A nanobody against a lipocalin-like protein

The surface this nanobody covers is a largely hydrophobic patch, built from short helices and neighbouring loops, on a lipocalin-like domain-containing protein from Brumimicrobium.

Target: MNKIDKDQFLGQWRLNRSGITDKIQFEIKKKDNGELYGEIIQLNDNKYVQLFMEEGDQFVKNIKRSSNYEFTISERRIAAPLFSAYGQNTTDQFKATFDGEHKILLGKNGADGVYHKINLK

Starting nanobody: DVQLVESGGGLVQPGGSLRLSCAASGDLSGVAAMGWYRQAPGKQRELVATIYIDGSLKYADSVKGRFTISRDNAKNTVYLQMNSLRPEDTAVYYCNAVPINFGGTFRDYWGQGTLVTVSS

Folding the sequences together gives this model.
């Protein structure tokens, strides 16, 4: 089978990205209707992350398959309340591909960041 | 630039109330959040309360139910109503403004601070 199982998204992840959101941790779960979503479980120490985000906030959503190996995801912007107040999108969209079972590469070869699976036991 | 001027600090007995004011002037375009921080002697400055541009509020756990942040947009003034004051609320209270452009650059502005002393 050459098709990646969408359930590989499930579990706890740490964001690796240059910038102020580096090391944010979140958990991807499944709703009763099968839809996947992710909620923040731990913030980093950045002041602006602490100011604009909280544990339990939805961090990722709209996880959609685009091919056997590729998905798209929507990731929440850090200052979502500001973007919302000005009528702008509150998320960024990324191409997502797996590198094994424990890495999700965002964009071409992870150019937009990498999710690393954590707490594997 | 943004200028912030706090007022309303003073000496009050435990269980008392104070209302702090922060008058903002200057270029307030794109202000994402305004709020109050406090710093007790020998301690780090900590968040007390924030009001965001969309009207949502955030409070430190230590002040929930006792303090209320509000904003008067016509006067460009943010208030902190402090009720049921305790000695551990003794600190210099600082007004903060976080304007942001859509390029994602964050910058803080601070007032000079107003002293609140809660003592018998």
């Amino acid at each position: 089978m050459n098709k990646i199982d969408k359930d590989q998204f499930l579990g706890q992840w740490r964001l690796n990205r240059s910038g102020i959101t580096d090391k944010i941790q979140f958990e991807i779960k499944k709703k009763d209707n099968g839809e996947l979503y992710g909620e923040i479980i731990q913030l980093n120490d950045n002041k602006y992350v602490q100011l604009f985000m909280e544990e339990g906030d939805q961090f990722v959503k709209n996880i959609k398959r685009s091919s056997n190996y590729e998905f798209t995801i929507s990731e929440r912007r850090i200052a979502a309340p500001l973007f919302s107040a000005y009528g702008q999108n509150t998320t960024d969209q990324f191409k997502a591909t797996f590198d094994g079972e424990h890495k999700i590469l965002l964009g071409k070869n992870g150019a937009d960041g990498v999710y690393h699976k954590i707490n594997l036991k | 630039d943004v200028q912030l001027v706090e007022s309303g600090g003073g000496l009050v007995q435990p269980g008392g109330s104070l209302r702090l004011s922060c008058a903002a002037s200057g270029d307030l375009s794109g202000v994402a959040a305004m709020g109050w921080y406090r710093q007790a002697p020998g301690k780090q400055r900590e968040l007390v309360a924030t009001i965001y541009i969309d009207g949502s509020l955030k409070y430190a756990d230590s002040v929930k139910g006792r303090f209320t942040i509000s904003r008067d947009n016509a006067k460009n003034t943010v208030y902190l109503q402090m009720n049921s004051l305790r000695p551990e609320d003794t600190a210099v209270y600082y007004c903060n403004a976080v304007p942001i452009n859509f390029g994602g650059t964050f910058r803080d502005y601070w007032g000079q601070g107003t002293l609140v002393t809660v003592s018998s």

Residues are numbered sequentially along each chain, not by an antibody scheme. The target's helices supply K47, Y48, Q50, L51 and F52 in one stretch and P81, L82, F83, A85 and Y86 in another, while its loops add residues such as I20, E54, A79 and Q88. Every mutation is in the binder, and each step is compared with the parent sequence, the best design up to that point. All structures and outcomes here are computed, not measured.

1. Will F106K/R107Y let the binder engage the target more strongly? Prediction: no, far less strongly. In the parent sequence, CDR3 residue F106 rests against target I20, Y48 and F52, while binder R107 only grazes Y48. The variant cannot be placed reliably on the target. Lysine may suit this hydrophobic patch poorly, but the two mutations cannot be judged separately.

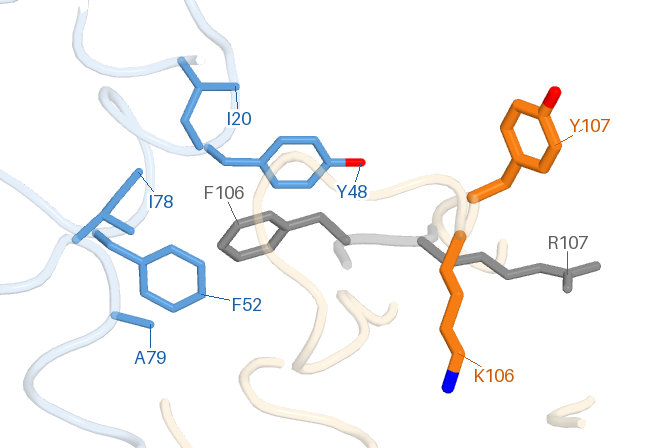
F106K/R107Y laid onto the earlier pose near target I20, Y48 and F52, with old side chains gray, new ones orange and target residues blue. The close-ups each come from a single predicted structure, whose polar contacts are dashed; a bond that most other predictions lack is treated as absent in the text.

2. Does Y52N hurt or help binding? Prediction: it hurts. Binder Y52, in CDR2, lies against target L51 and F52 and hydrogen-bonds to the L51 backbone. With asparagine, the binding mode becomes uncertain. A small polar amide is probably a poor cover for these nonpolar side chains.

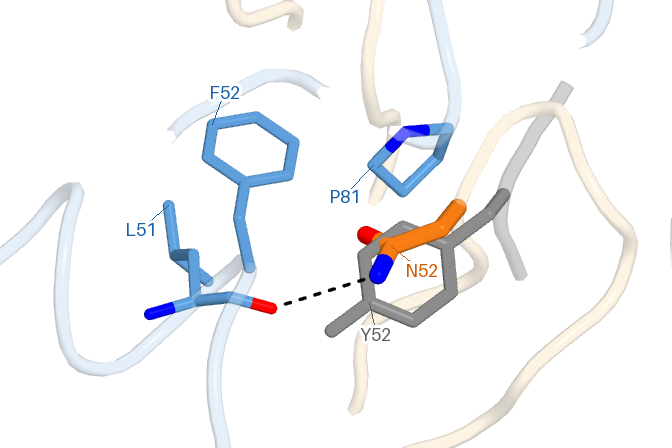
Y52N beside target L51, F52 and P81.

3. Is A32K neutral as far as binding goes? Prediction: no, it is strongly detrimental. The methyl group of A32, in CDR1, sits against target F52 and L82. Lysine yields no dependable model of the complex, plausibly because it brings length and charge into a tight hydrophobic spot.

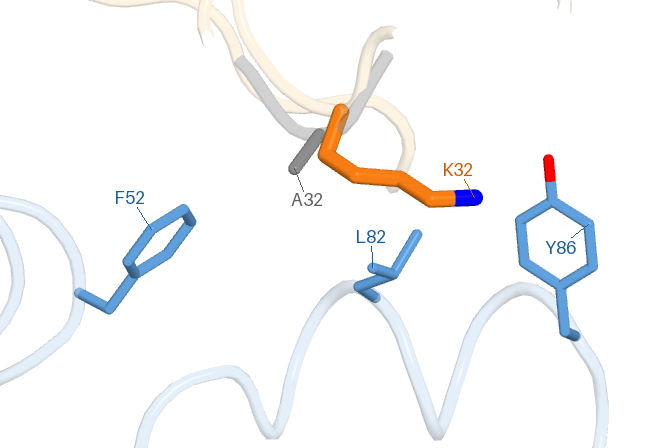
A32K laid onto the earlier pose, with target F52, L82 and Y86.

4. Will D54V/K58M/F106V strengthen the binder's hold? Prediction: no, it weakens it greatly. In CDR2, D54 brushes target P81 and K58 hydrogen-bonds to the backbone of target Q50, while F106 covers its patch from CDR3. No clear pose emerges for the variant. Methionine cannot donate lysine's hydrogen bond and valine offers less surface than phenylalanine, but any of the mutations could be responsible.

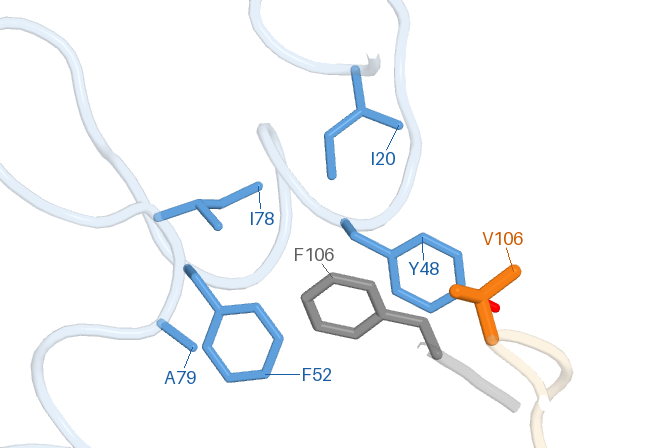
F106V laid onto the earlier pose, with target I20, Y48 and F52.

5. Does F106E help or hurt binding? Prediction: neither. The glutamate makes no lasting contact with the target. Instead, binder F102 leaves target F83 and Q88 and takes over I20, Y48 and F52, the former partners of F106. This suggests that covering the patch matters more than which CDR3 residue does so. The parent sequence stays.

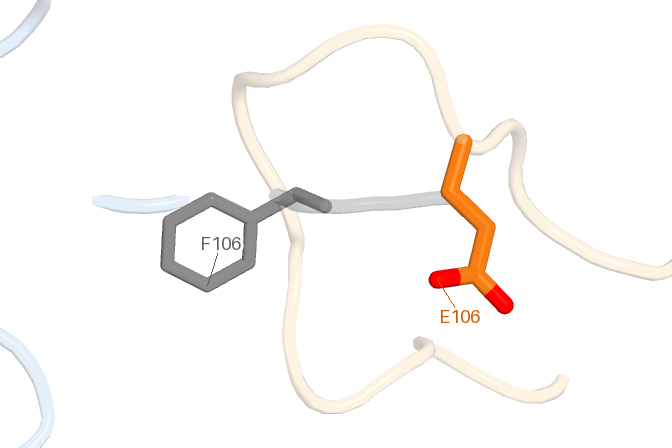
F106E, with the old binder laid onto the new pose and no target residue close enough to draw.

6. Is A32F a neutral change for binding? Prediction: no, it is highly detrimental. The contacts of binder A32 with target F52 and L82 give way to an unresolved binding mode. Phenylalanine is hydrophobic yet fares poorly, as lysine does, so lack of room is the likely common cause.

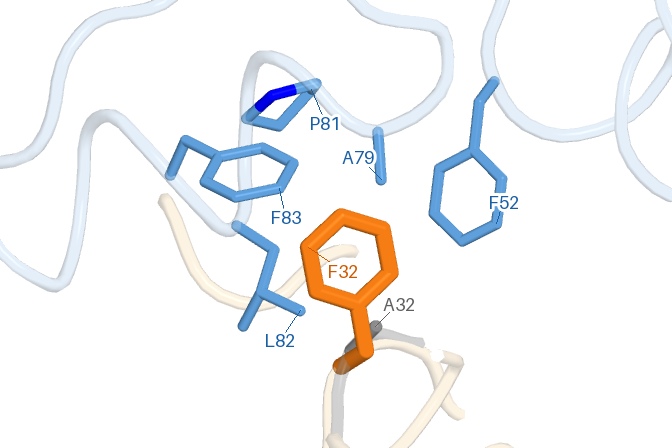
A32F laid onto the earlier pose, among target F52, P81, L82 and F83.

7. Will K58H make the binder engage more strongly? Prediction: no, much less strongly. Binder K58 reaches the backbone of target Q50, whereas the histidine variant has no trustworthy pose. Histidine is shorter, stiffer and mostly uncharged, so it may be unable to keep that hydrogen bond.

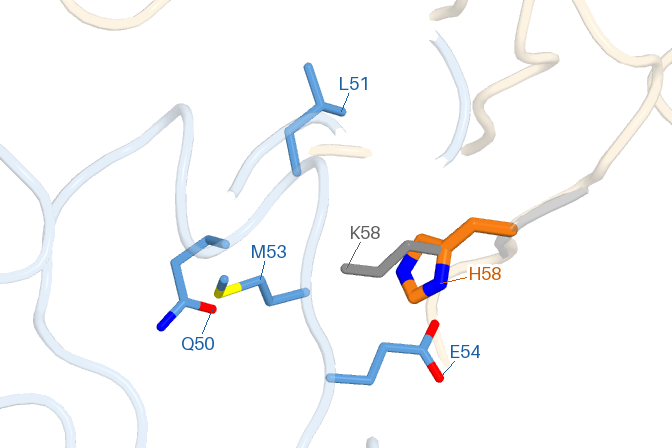
K58H laid onto the earlier pose, near target Q50, L51, M53 and E54.

8. Does Y52V/I100L hurt or help binding? Prediction: it helps. Binder V52 gives up the tyrosine's contacts with target L51, keeps F52 and gains P81. In CDR3, L100 keeps target L82 and adds F83. Binder I53 and D54 also settle against P81, and K58 against L51, although I53 loses target Y86. A compact nonpolar residue may let CDR2 sit closer, but the credit belongs to the pair. This variant becomes the parent sequence.

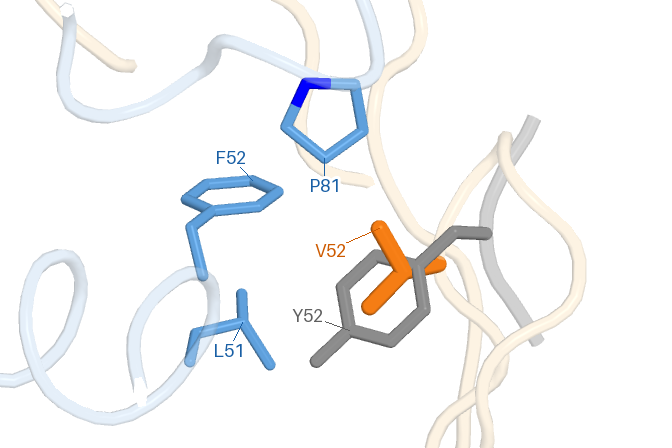
Y52V with target L51, F52 and P81.

9. Is G30L neutral for binding? Prediction: no, it is very detrimental. G30, in CDR1, hydrogen-bonds through its backbone to target Y86. With leucine there, the model finds no convincing placement for the binder. The branched side chain may disturb the local loop shape, though the contacts do not establish this.

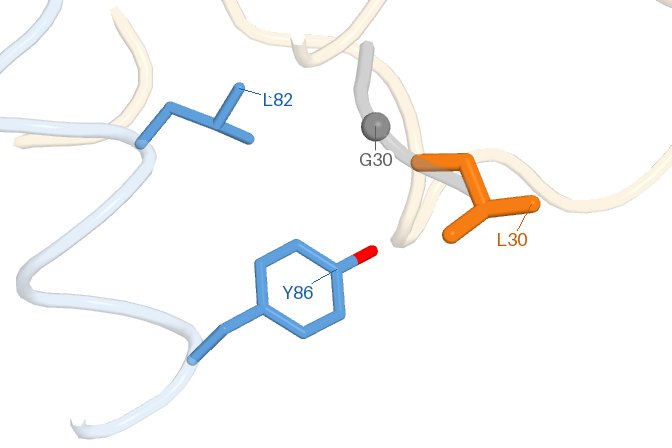
G30L laid onto the earlier pose, near target L82 and Y86.

10. Will G30S tighten the binder's grip? Prediction: no, it loosens it. Serine loses the backbone hydrogen bond to target Y86 and finds no stable replacement. Binder A33, V52 and I53 also lose touch with target F52, P81 and A85, respectively, suggesting that a change here can unsettle both CDR1 and CDR2.

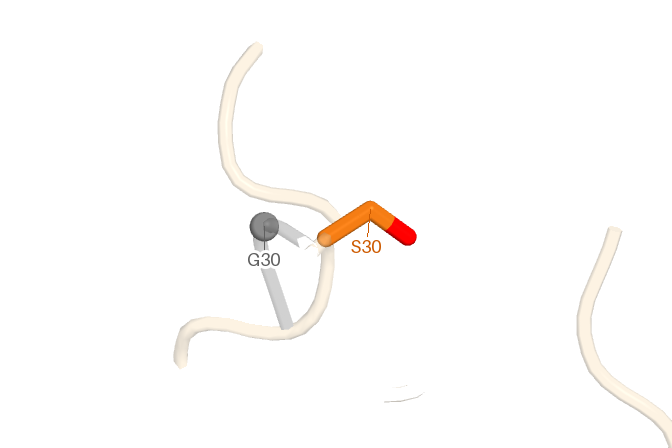
G30S, with the old binder laid onto the new pose and no target residue within drawing range.

11. Does G30Y/V98I/L100V hurt or help binding? Prediction: it helps greatly. Binder Y30 keeps the backbone hydrogen bond to target Y86 and adds side-chain packing against it. In CDR3, I98 stays against target Y48, V100 trades F83 for A79 while keeping L82, and F102 gains a backbone hydrogen bond to target R77. Position 30 can evidently hold a large residue, perhaps because an aromatic ring pairs well with Y86, but no mutation is isolated here. All three enter the parent sequence.

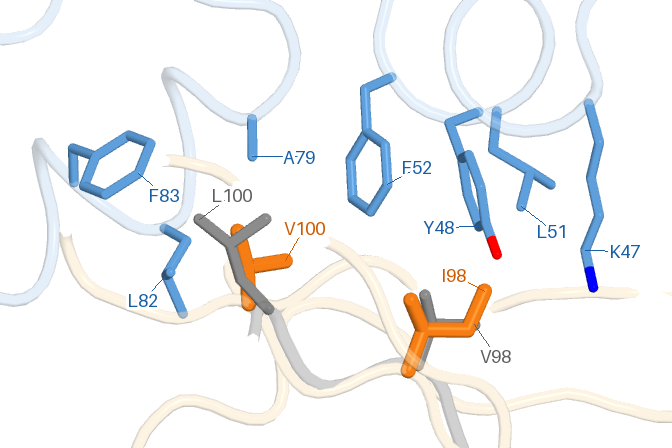
L100V and V98I with target Y48, F52, A79, L82 and F83.

12. Is S29D/A33P/F102L a neutral change for binding? Prediction: no, it is severely detrimental. In CDR1, S29 skims target Y86 and A33 touches target F52, while binder F102 meets Q88 and bonds through its backbone to R77. The variant's position on the target is uncertain. Proline could distort the backbone, aspartate adds charge and leucine removes a ring, but their shares are unknown.

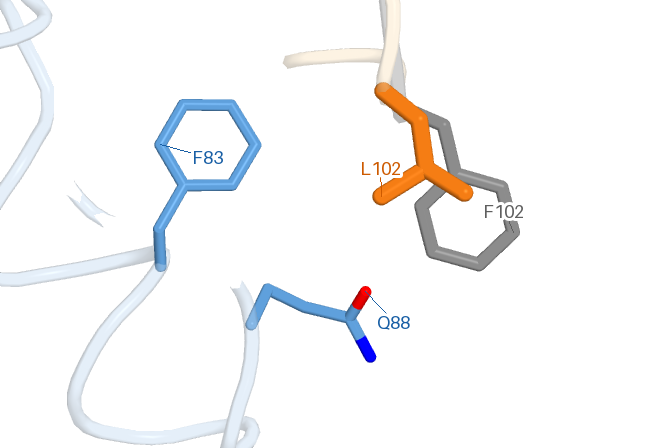
F102L near target F83 and Q88.

13. Will P99K let the binder engage more strongly? Prediction: yes, more strongly. Neither proline nor lysine at this CDR3 position keeps in contact with the target, so the contacts do not explain the gain. Removing proline's backbone restraint might help the loop settle. K99 is carried into the parent sequence.

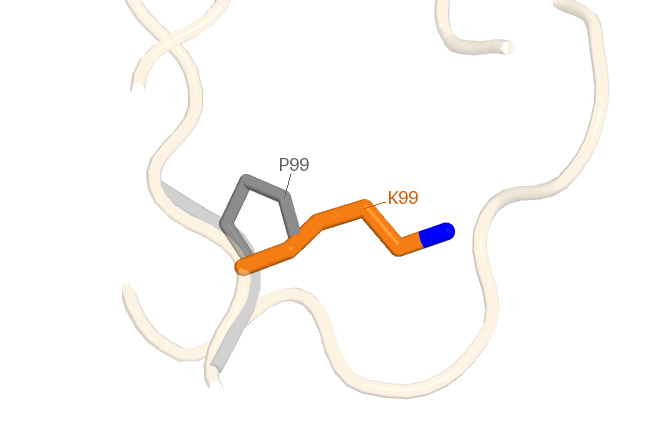
P99K, with no target residue near enough to draw.

14. Does Y30G/V52L/I98V help or hurt binding? Prediction: it hurts. Binder G30 retains the backbone hydrogen bond to target Y86 but loses the ring packing. L52 keeps target F52 and P81, and V98 keeps Y48 and F52 while adding L51. Binder K58 gains a hydrogen bond to the L51 backbone but loses a salt bridge to target E54. The missing ring and salt bridge are both plausible causes.

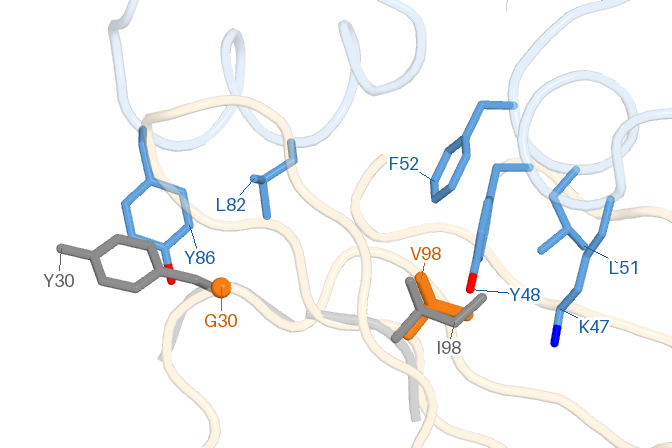
I98V and Y30G with target Y48, L51, F52, L82 and Y86.

15. Is Y30D neutral as far as binding goes? Prediction: no, it is detrimental. Binder Y30 both packs against target Y86 and bonds to it through the backbone, whereas aspartate only grazes L82 and Y86. This single mutation supports the inference that an aromatic ring suits the spot better than a short, charged group.

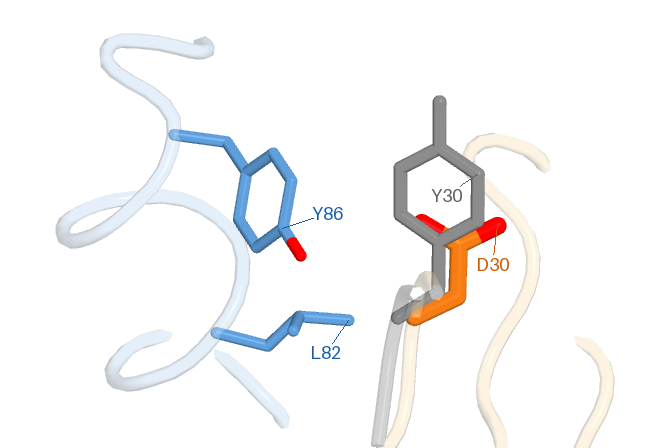
Y30D beside target L82 and Y86.

16. Will I53V/G103Y/F106L strengthen engagement? Prediction: no, it weakens it. In CDR2, V53 keeps target P81 and L82 but loses A85. In CDR3, L106 keeps Y48, F52 and I78 but loses I20 and A79, and Y103 merely brushes R77, as glycine does. Binder Y30 gains contact with L82 and a hydrogen bond to Q88, but F102 loses F83 and Q88, and K58 loses its bond to the target M53 backbone. Thinner hydrophobic coverage may explain the combined result.

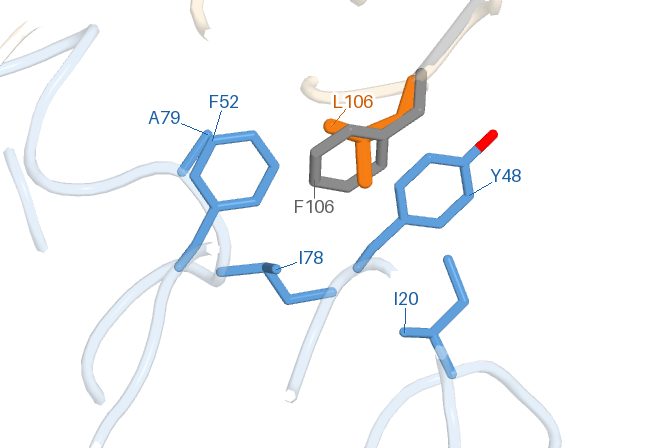
F106L with target I20, Y48, F52, I78 and A79.

The best design overall comes from step 13 and differs from the start by G30Y/Y52V/V98I/P99K/I100V. It is predicted to bind far better than the starting nanobody, and its interface is modelled with confidence.

Final nanobody: DVQLVESGGGLVQPGGSLRLSCAASGDLSYVAAMGWYRQAPGKQRELVATIVIDGSLKYADSVKGRFTISRDNAKNTVYLQMNSLRPEDTAVYYCNAIKVNFGGTFRDYWGQGTLVTVSS

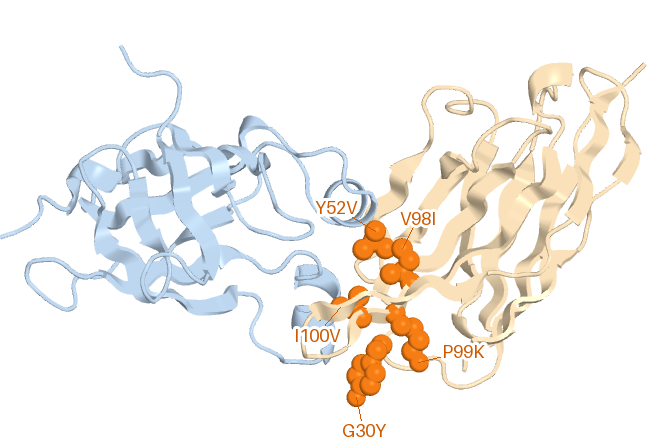
The final complex, with the target pale blue, the binder pale orange and the side chains that differ from the start as orange spheres.

For this target, the predictions favor close-fitting nonpolar residues at the centre. Binder A32 should stay small against target F52 and L82. Binder V52 and I53 cover the area around target P81, I98 meets Y48 and F52, and V100 meets A79 and L82, though these choices are only tested alongside other mutations.

Aromatic rings are favored farther out: binder Y30 against target Y86, F102 against F83, Y86 and Q88, and F106 over I20, Y48 and F52, where F102 can stand in. At the polar rim, binder K58 reaches the Q50 and M53 backbone and pairs with target E54, while binder D108, never varied, pairs with target K47 and hydrogen-bonds to Y48. Lysine is preferred to proline at binder position 99, despite making no steady contact.

In the binder, the predictions argue against bulk at position 32, asparagine at 52, histidine at 58, and leucine, serine or aspartate at 30.